Student: What surface does this nanobody cover on its target, a helicase-associated domain-containing protein from Alphaproteobacteria, or perhaps one domain of it?

The target sequence is: MDTTTFALPATPRQMAYARSLALRNQTLLPWEVQQDRRTLSAWIEAQARMRPATGLPTSKQVAFAERIARIKRRAVPEECFRDRGLLSRWIDSNR

The starting nanobody is: QVQLQESGGGLVQAGGSLRLSCTASGRTFSIYIMGWFRQAPGKDREFVAAINWSGGRTDNAGSVKGRFTISRDNAKNTVYLQMNSLKPEDTAVYYCAAVSFGGGNYVNSFQYWGQGTQVTVSS

Predicted structure:
Amino acid sequence: MDTTTFALPATPRQMAYARSLALRNQTLLPWEVQQDRRTLSAWIEAQARMRPATGLPTSKQVAFAERIARIKRRAVPEECFRDRGLLSRWIDSNR
Amino acid sequence: QVQLQESGGGLVQAGGSLRLSCTASGRTFSIYIMGWFRQAPGKDREFVAAINWSGGRTDNAGSVKGRFTISRDNAKNTVYLQMNSLKPEDTAVYYCAAVSFGGGNYVNSFQYWGQGTQVTVSS
Repeated sequence: MDTTTFALPATPRQMAYARSLALRNQTLLPWEVQQDRRTLSAWIEAQARMRPATGLPTSKQVAFAERIARIKRRAVPEECFRDRGLLSRWIDSNR
Repeated sequence: QVQLQESGGGLVQAGGSLRLSCTASGRTFSIYIMGWFRQAPGKDREFVAAINWSGGRTDNAGSVKGRFTISRDNAKNTVYLQMNSLKPEDTAVYYCAAVSFGGGNYVNSFQYWGQGTQVTVSS
């Protein structure tokens, strides 16, 4: 059985929504997923289910970041303590 | 504020390779999305590649996919662009860019820019 599927391009409406989700979740919108409507829809669904990366850091996040900073002798930038998403990025980059 | 400085540009024959570097000032490098853009004479600046804060995700423009690889070393506050299989149409000034927040338009959200480095690919 040979099934050949031609990729359909993403629509402008899909692209606008995907960009807003990338902003909300503080992530990259990959170029590759933009080339195929089905792949972009799957990416959008995954992003839409994620908790927004907004608000202040949790106390557990702060404790974890300060532990990493102490052990690895790296300072956490002050703005990270005012933004959950930035602190999460710092943890991701320095753990 | 972050200051960005590119290096590694030059003259290379078609089919050749170059590696660009971009060094950033300050402690905040590890939370930035980093990108490379290029501008040929008489043309608009265009997206080349981007990499997230940890290096875990990358993105490339279709015209350079498979030939260019973006990477970063957060310990050195440096982002790289490995350019292979270079073509004359890759001739441009290459700019390093950074952003801490994504906008509605991924490309239009880049806030900080380097001075640029010239890459010239001869036929």

Tutor: It spans the target's loop around Leu28, the neighbouring Trp31, and a helical patch around Arg89 and Ser93. Numbering runs sequentially along each chain, with no antibody scheme. All structures and effects here come from computational prediction, and none is confirmed by experiment.

Student: What does W53G do in the binder's CDR2?

Tutor: Predicted affinity is lower. Trp53 lies against the target's Gln26, Arg89 and Asp92, with hydrogen bonds to Asp92 and, through backbone, Ser93. The glycine variant has no reliable pose, probably because the ring's broad contact surface is gone.

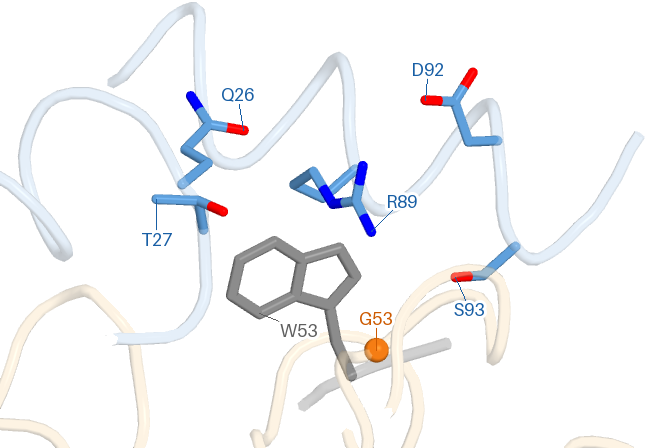
W53G is shown near the target's Gln26, Arg89 and Asp92, with the old side chain gray, the new one orange and target residues blue. Throughout, dashed lines are the polar contacts of just the one model drawn; the text counts only contacts that most of the models share.

Student: And N52S+R57L+V99I+S100P, across CDR2 and CDR3?

Tutor: The set is predicted to diminish binding, and its placement is uncertain. Originally, Asn52 and Arg57 graze the target's Leu28, Val99 has no stable contact, and Ser100 makes a backbone hydrogen bond to the target's Arg89. Proline could disturb that backbone, but no mutation is isolated.

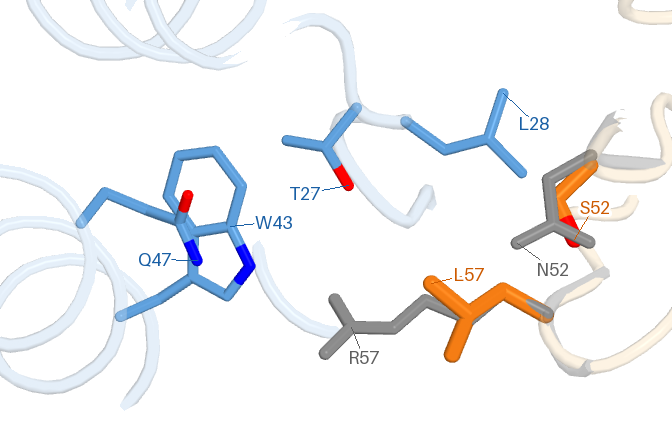
R57L and N52S are overlaid on the earlier pose near the target's Thr27 and Leu28.

Student: What about R27T+T28L+A50S+Y106V?

Tutor: Predicted affinity is essentially unchanged, so the start remains the current lead. In CDR1, Thr27 gives up arginine's contact with the target's Ala75, while Leu28 keeps threonine's contact with Pro77 and also reaches Glu79. Positions 50 and 106 only brush the target, before and after. Small gains and losses may cancel.

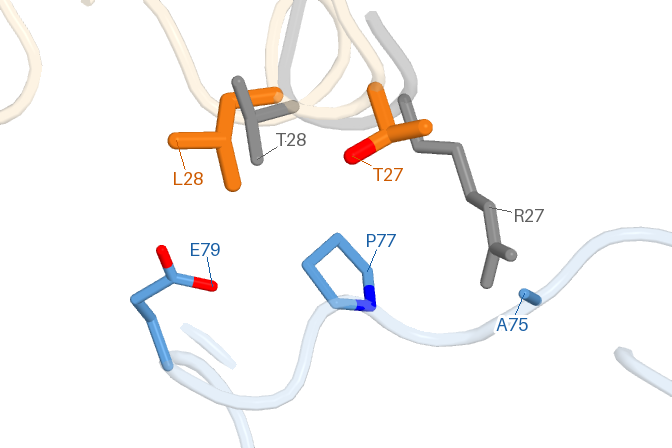
T28L and R27T are shown with the target's Ala75, Pro77 and Glu79.

Student: How does R27H+I33L+A50S+Y106F fare?

Tutor: The predicted effect is negative, with no dependable pose. The previous step tolerated A50S and other replacements at 27 and 106, which casts some suspicion on I33L. Ile33 in CDR1 rests against the target's Leu28, and leucine branches differently, but that explanation is untested.

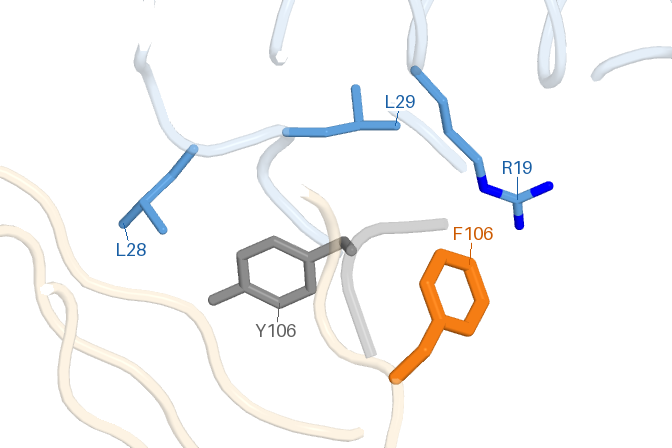
Y106F is superimposed on the earlier pose beside the target's Arg19, Leu28 and Leu29.

Student: What happens with D59A in CDR2?

Tutor: It is predicted to diminish binding. Asp59 nestles against the target's Pro30 and Trp31 and hydrogen-bonds to the Trp31 backbone. Alanine's side chain cannot make that bond, which may be why the complex is no longer clearly defined.

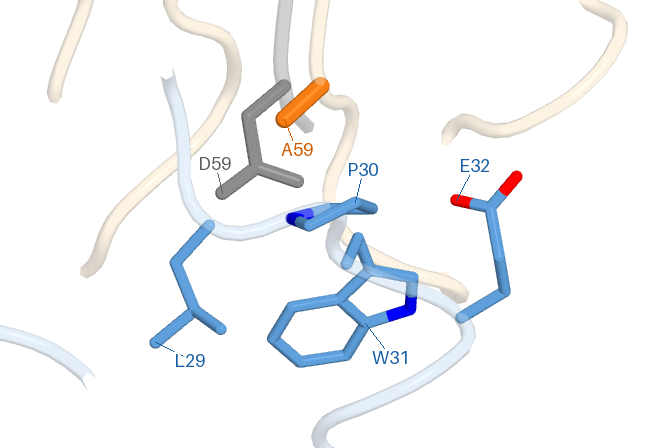
D59A is shown with the target's Pro30, Trp31 and Glu32.

Student: And D59R?

Tutor: Predicted affinity is lower here too. Asp59 sits near the target's similarly charged Glu32, so a positive charge looks attractive, yet no trustworthy pose emerges. Arginine is long and donates hydrogen bonds, whereas this site seems to need a compact acceptor.

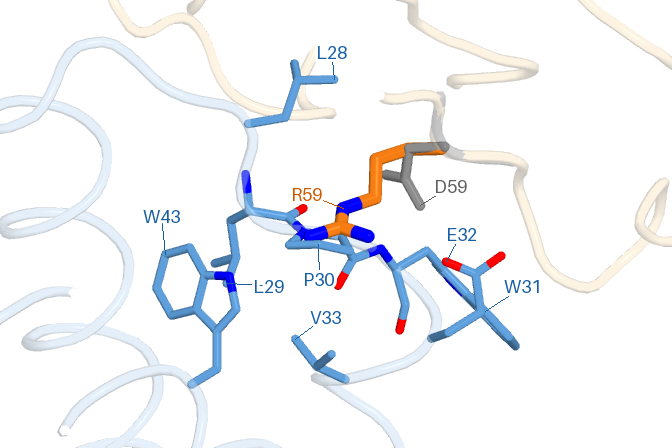
D59R is placed on the earlier pose near the target's Pro30, Trp31 and Glu32.

Student: What does W53D do?

Tutor: The predicted effect is negative, and the binding position is unresolved. Aspartate cannot cover the target's Gln26 and Arg89 as tryptophan does. It might pair with Arg89, but would also bring negative charge toward Asp92.

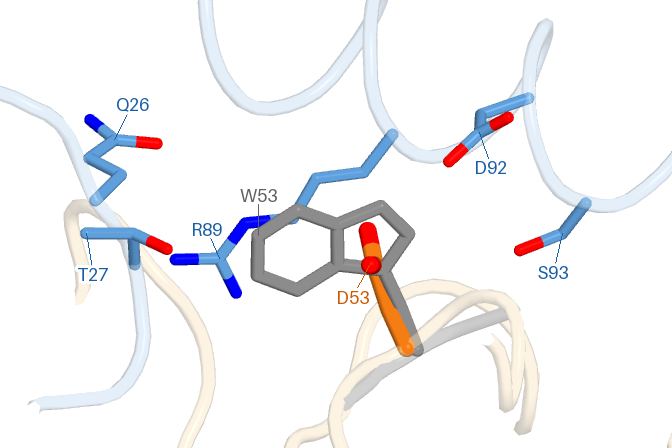
W53D is overlaid on the earlier pose by the target's Gln26, Arg89 and Asp92.

Student: How about S30D in CDR1?

Tutor: This mutation is predicted to boost binding, and it gives us a new current lead. Asp30 keeps serine's backbone hydrogen bond to the target's Ser93 and its hydrogen bond to Asn94, and fits more closely against Ser93. The binder's Arg27 also gains a salt bridge with the target's Glu79, so the benefit may involve the loop settling differently.

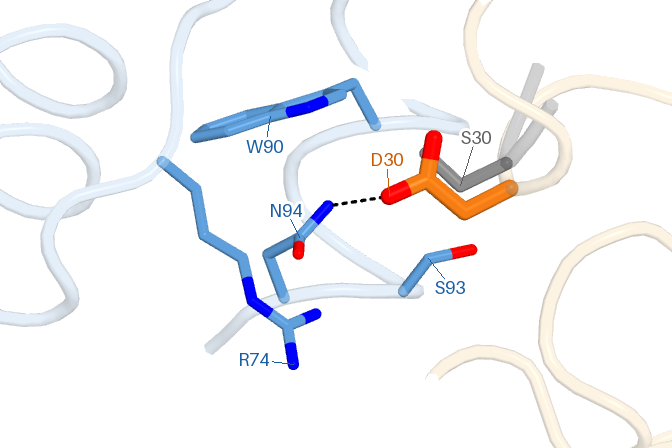
S30D is shown among the target's Arg74, Trp90, Ser93 and Asn94.

Student: And D30P on that design?

Tutor: Predicted affinity is lower, and no convincing pose remains. Proline has neither a polar side chain nor a backbone NH, and it constrains the loop, so it probably cannot maintain the bonds to the target's Ser93 and Asn94.

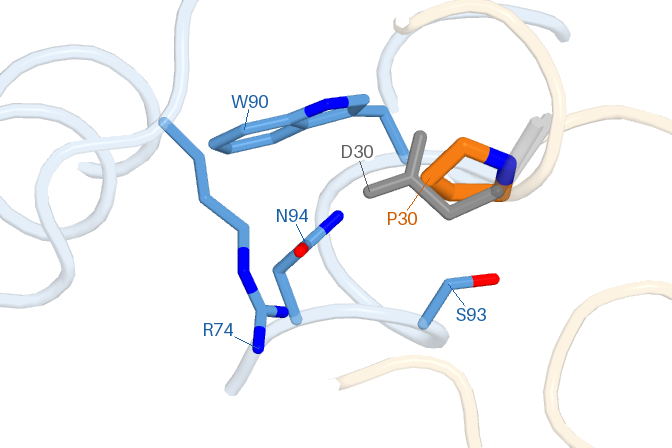
D30P is shown among the target's Arg74, Trp90, Ser93 and Asn94.

Student: What comes of R57L+S100L+F101S+Y106F?

Tutor: The predicted effect is positive, and this variant becomes the current lead. Leu57 trades arginine's hydrogen bond to the target's Thr27 for nonpolar contact with Leu28. Leu100 keeps the backbone bond to Arg89 and meets the target's Leu86, which the binder's Phe101 used to cover, while Ser101 only skims Leu23 and Arg89. Phe106 settles against the target's Arg19, and the binder's Asp30 loses its closer fit with Ser93. Pairing leucines with leucines plausibly helps, though the credit belongs to the whole set.

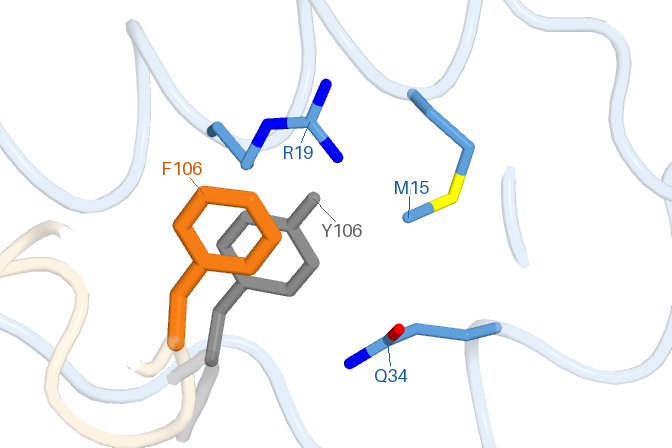
Y106F is shown with the target's Met15, Arg19 and Gln34.

Student: What about L100K+G104E+N105T+F106L, all in CDR3?

Tutor: Together they are predicted to diminish binding. Lys100 retains leucine's contacts and adds a salt bridge to the target's Glu79, Glu104 brushes Arg19, and Leu106 stays against Arg19. Thr105 hydrogen-bonds to Gln34, but Asn105's bond to the target's Leu29 backbone is gone. That loss, or the flexibility given up with Gly104, may outweigh the new charge pair.

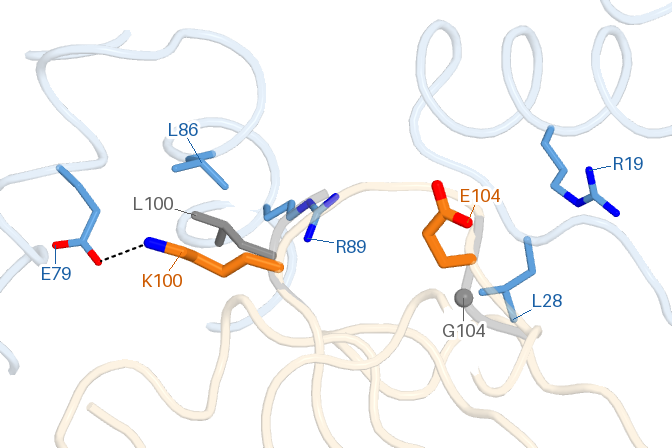
L100K and G104E are shown with the target's Arg19, Glu79, Leu86 and Arg89.

Student: And D59N?

Tutor: Predicted affinity is lower. Asn59 still sits against the target's Pro30 and Trp31, and the binder's Asn52 gains contact with Leu28, but the hydrogen bond to the Trp31 backbone disappears. Since the shape hardly changes, the likely reason is that a charged carboxylate accepts that bond better than a neutral amide.

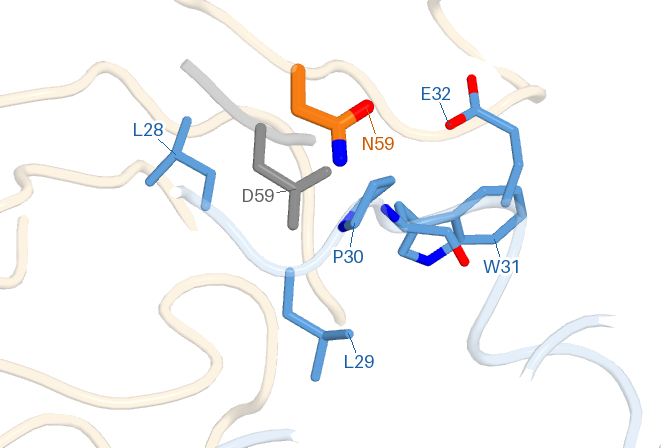
D59N is shown beside the target's Pro30, Trp31 and Glu32.

Student: What does F106Y, restoring the original residue, do?

Tutor: It is predicted to boost binding and is carried into the current lead. Either ring lies against the target's Arg19, and the hydroxyl has no evident partner. Elsewhere, the binder's Gly103 gains a backbone-to-backbone hydrogen bond with the target's Leu29, while Leu100 loses contact with Leu86. Tyrosine may act by reseating CDR3, and the earlier combination probably gained despite Y106F.

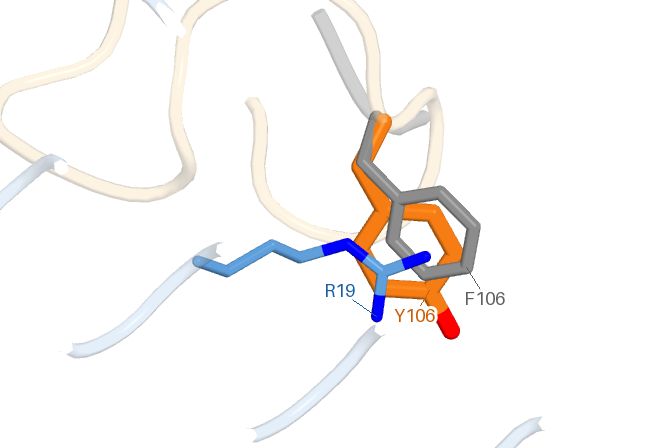
F106Y is shown next to the target's Arg19.

Student: How does Y32W+S54G+D59I+Y106L turn out?

Tutor: Predicted affinity is far lower. Ile59 keeps contact with the target's Pro30 but loses Trp31 and its backbone bond, and framework residues Phe47 and Ala61 also leave Trp31. Gly54 gives up the contact with Asp92, and the binder's Arg27 loses its salt bridge. Position 32 stays off the target, and Leu106 still meets Arg19. A few new contacts, including the binder's Lys65 against Trp31, do not compensate. D59I is a likely contributor, given the other results there, but it is not isolated.

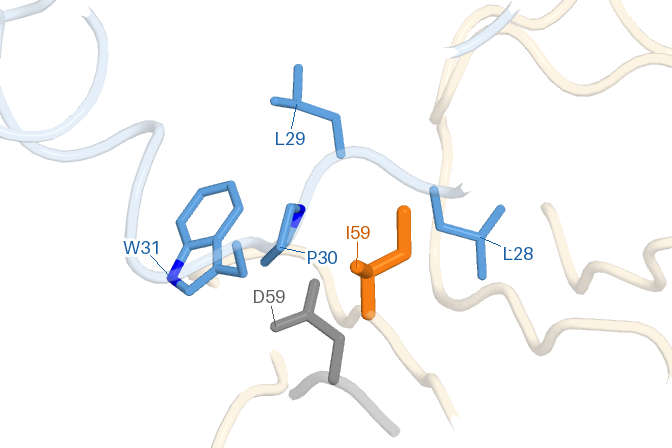
D59I is shown with the target's Leu28, Leu29, Pro30 and Trp31.

Student: What about S101Y in CDR3?

Tutor: The predicted effect is negative. Ser101 touches the target's Leu23 in the current lead, whereas tyrosine lies against Leu86. The binder's Thr28, Trp53 and Leu100 all gain interactions, so the contacts do not readily explain the decline. A small residue may simply suit this loop better.

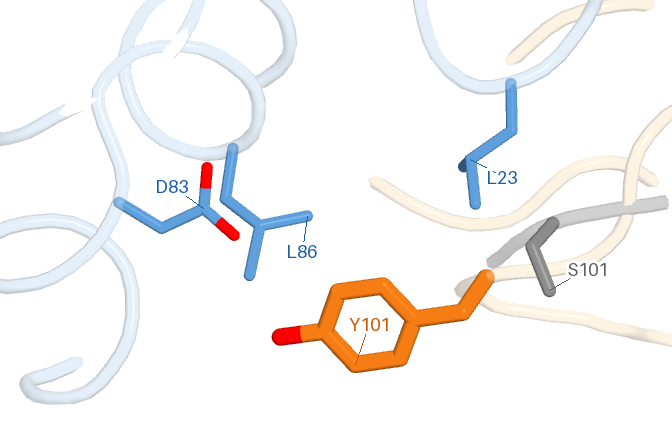
S101Y is shown with the target's Leu23, Asp83 and Leu86.

Student: And W53Q+L57I+G102Y+N105Y?

Tutor: The set is predicted to diminish binding greatly, and the pose shifts. Gln53 keeps only Arg89 of tryptophan's partners, while Ile57 still meets the target's Leu28. Tyr102 spreads over Gln26 to Leu28, and Tyr105 swaps hydrogen bonds to Leu29 and Gln34 for contact with Met15 and Arg19. The binder's Asp30 loses Asn94, and Arg27 loses Glu79. The added bulk may displace the nanobody, though losing Trp53 could matter as much.

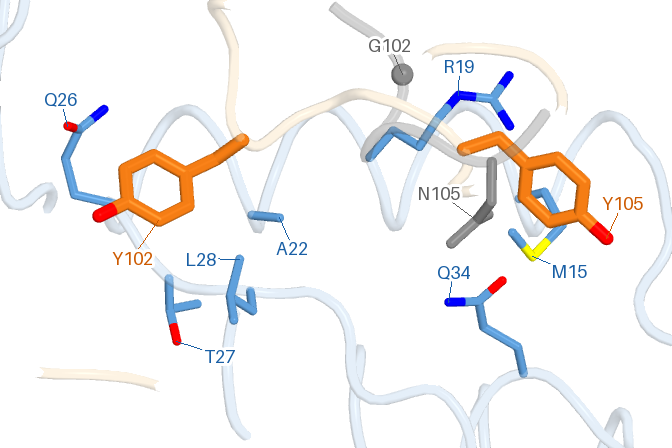
N105Y and G102Y are shown near the target's Met15, Arg19, Gln26 and Leu28.

Student: Which design comes out best overall?

Tutor: The one carrying S30D+R57L+S100L+F101S, with Tyr106 restored. Its predicted affinity is far higher than the start's, and its interface is modelled with confidence.

Its sequence is: QVQLQESGGGLVQAGGSLRLSCTASGRTFDIYIMGWFRQAPGKDREFVAAINWSGGLTDNAGSVKGRFTISRDNAKNTVYLQMNSLKPEDTAVYYCAAVLSGGGNYVNSFQYWGQGTQVTVSS

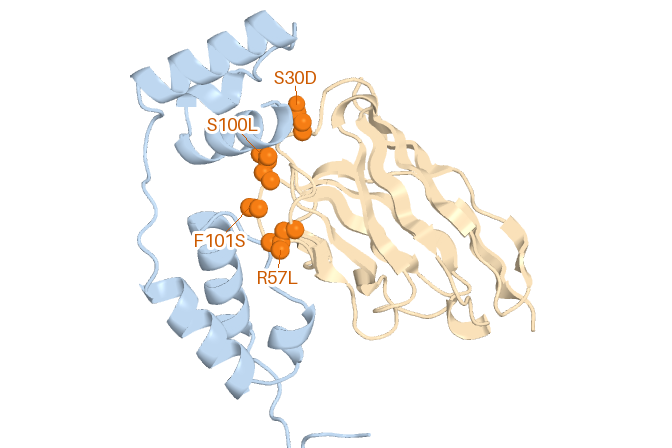
The whole final complex is shown with the target pale blue, the binder pale orange and side chains that differ from the start as orange spheres.

Student: So what does this target want from a binder?

Tutor: The predictions favor a large aromatic at 53 against the target's Gln26 and Arg89, aspartate at 59 for the Trp31 backbone, and aspartate at 30 by Ser93 and Asn94. At 106, beside Arg19, they prefer tyrosine to phenylalanine.

With less direct evidence, they favor isoleucine at 31 against Arg89 and Trp90, nonpolar residues at 33 and 57 around Leu28, and arginine at 27 for Glu79. In CDR3, they support leucine at 100 with its backbone bond to Arg89, a small residue at 101, and Gly103 and Asn105 bonding to the Leu29 backbone.

They argue against shrinking Trp53, replacing Asp59 even with asparagine, putting proline at 30, or crowding the middle of CDR3 with aromatics. Extra contacts and salt bridges do not reliably raise predicted affinity, particularly when hydrogen bonds to the target's backbone are lost along the way.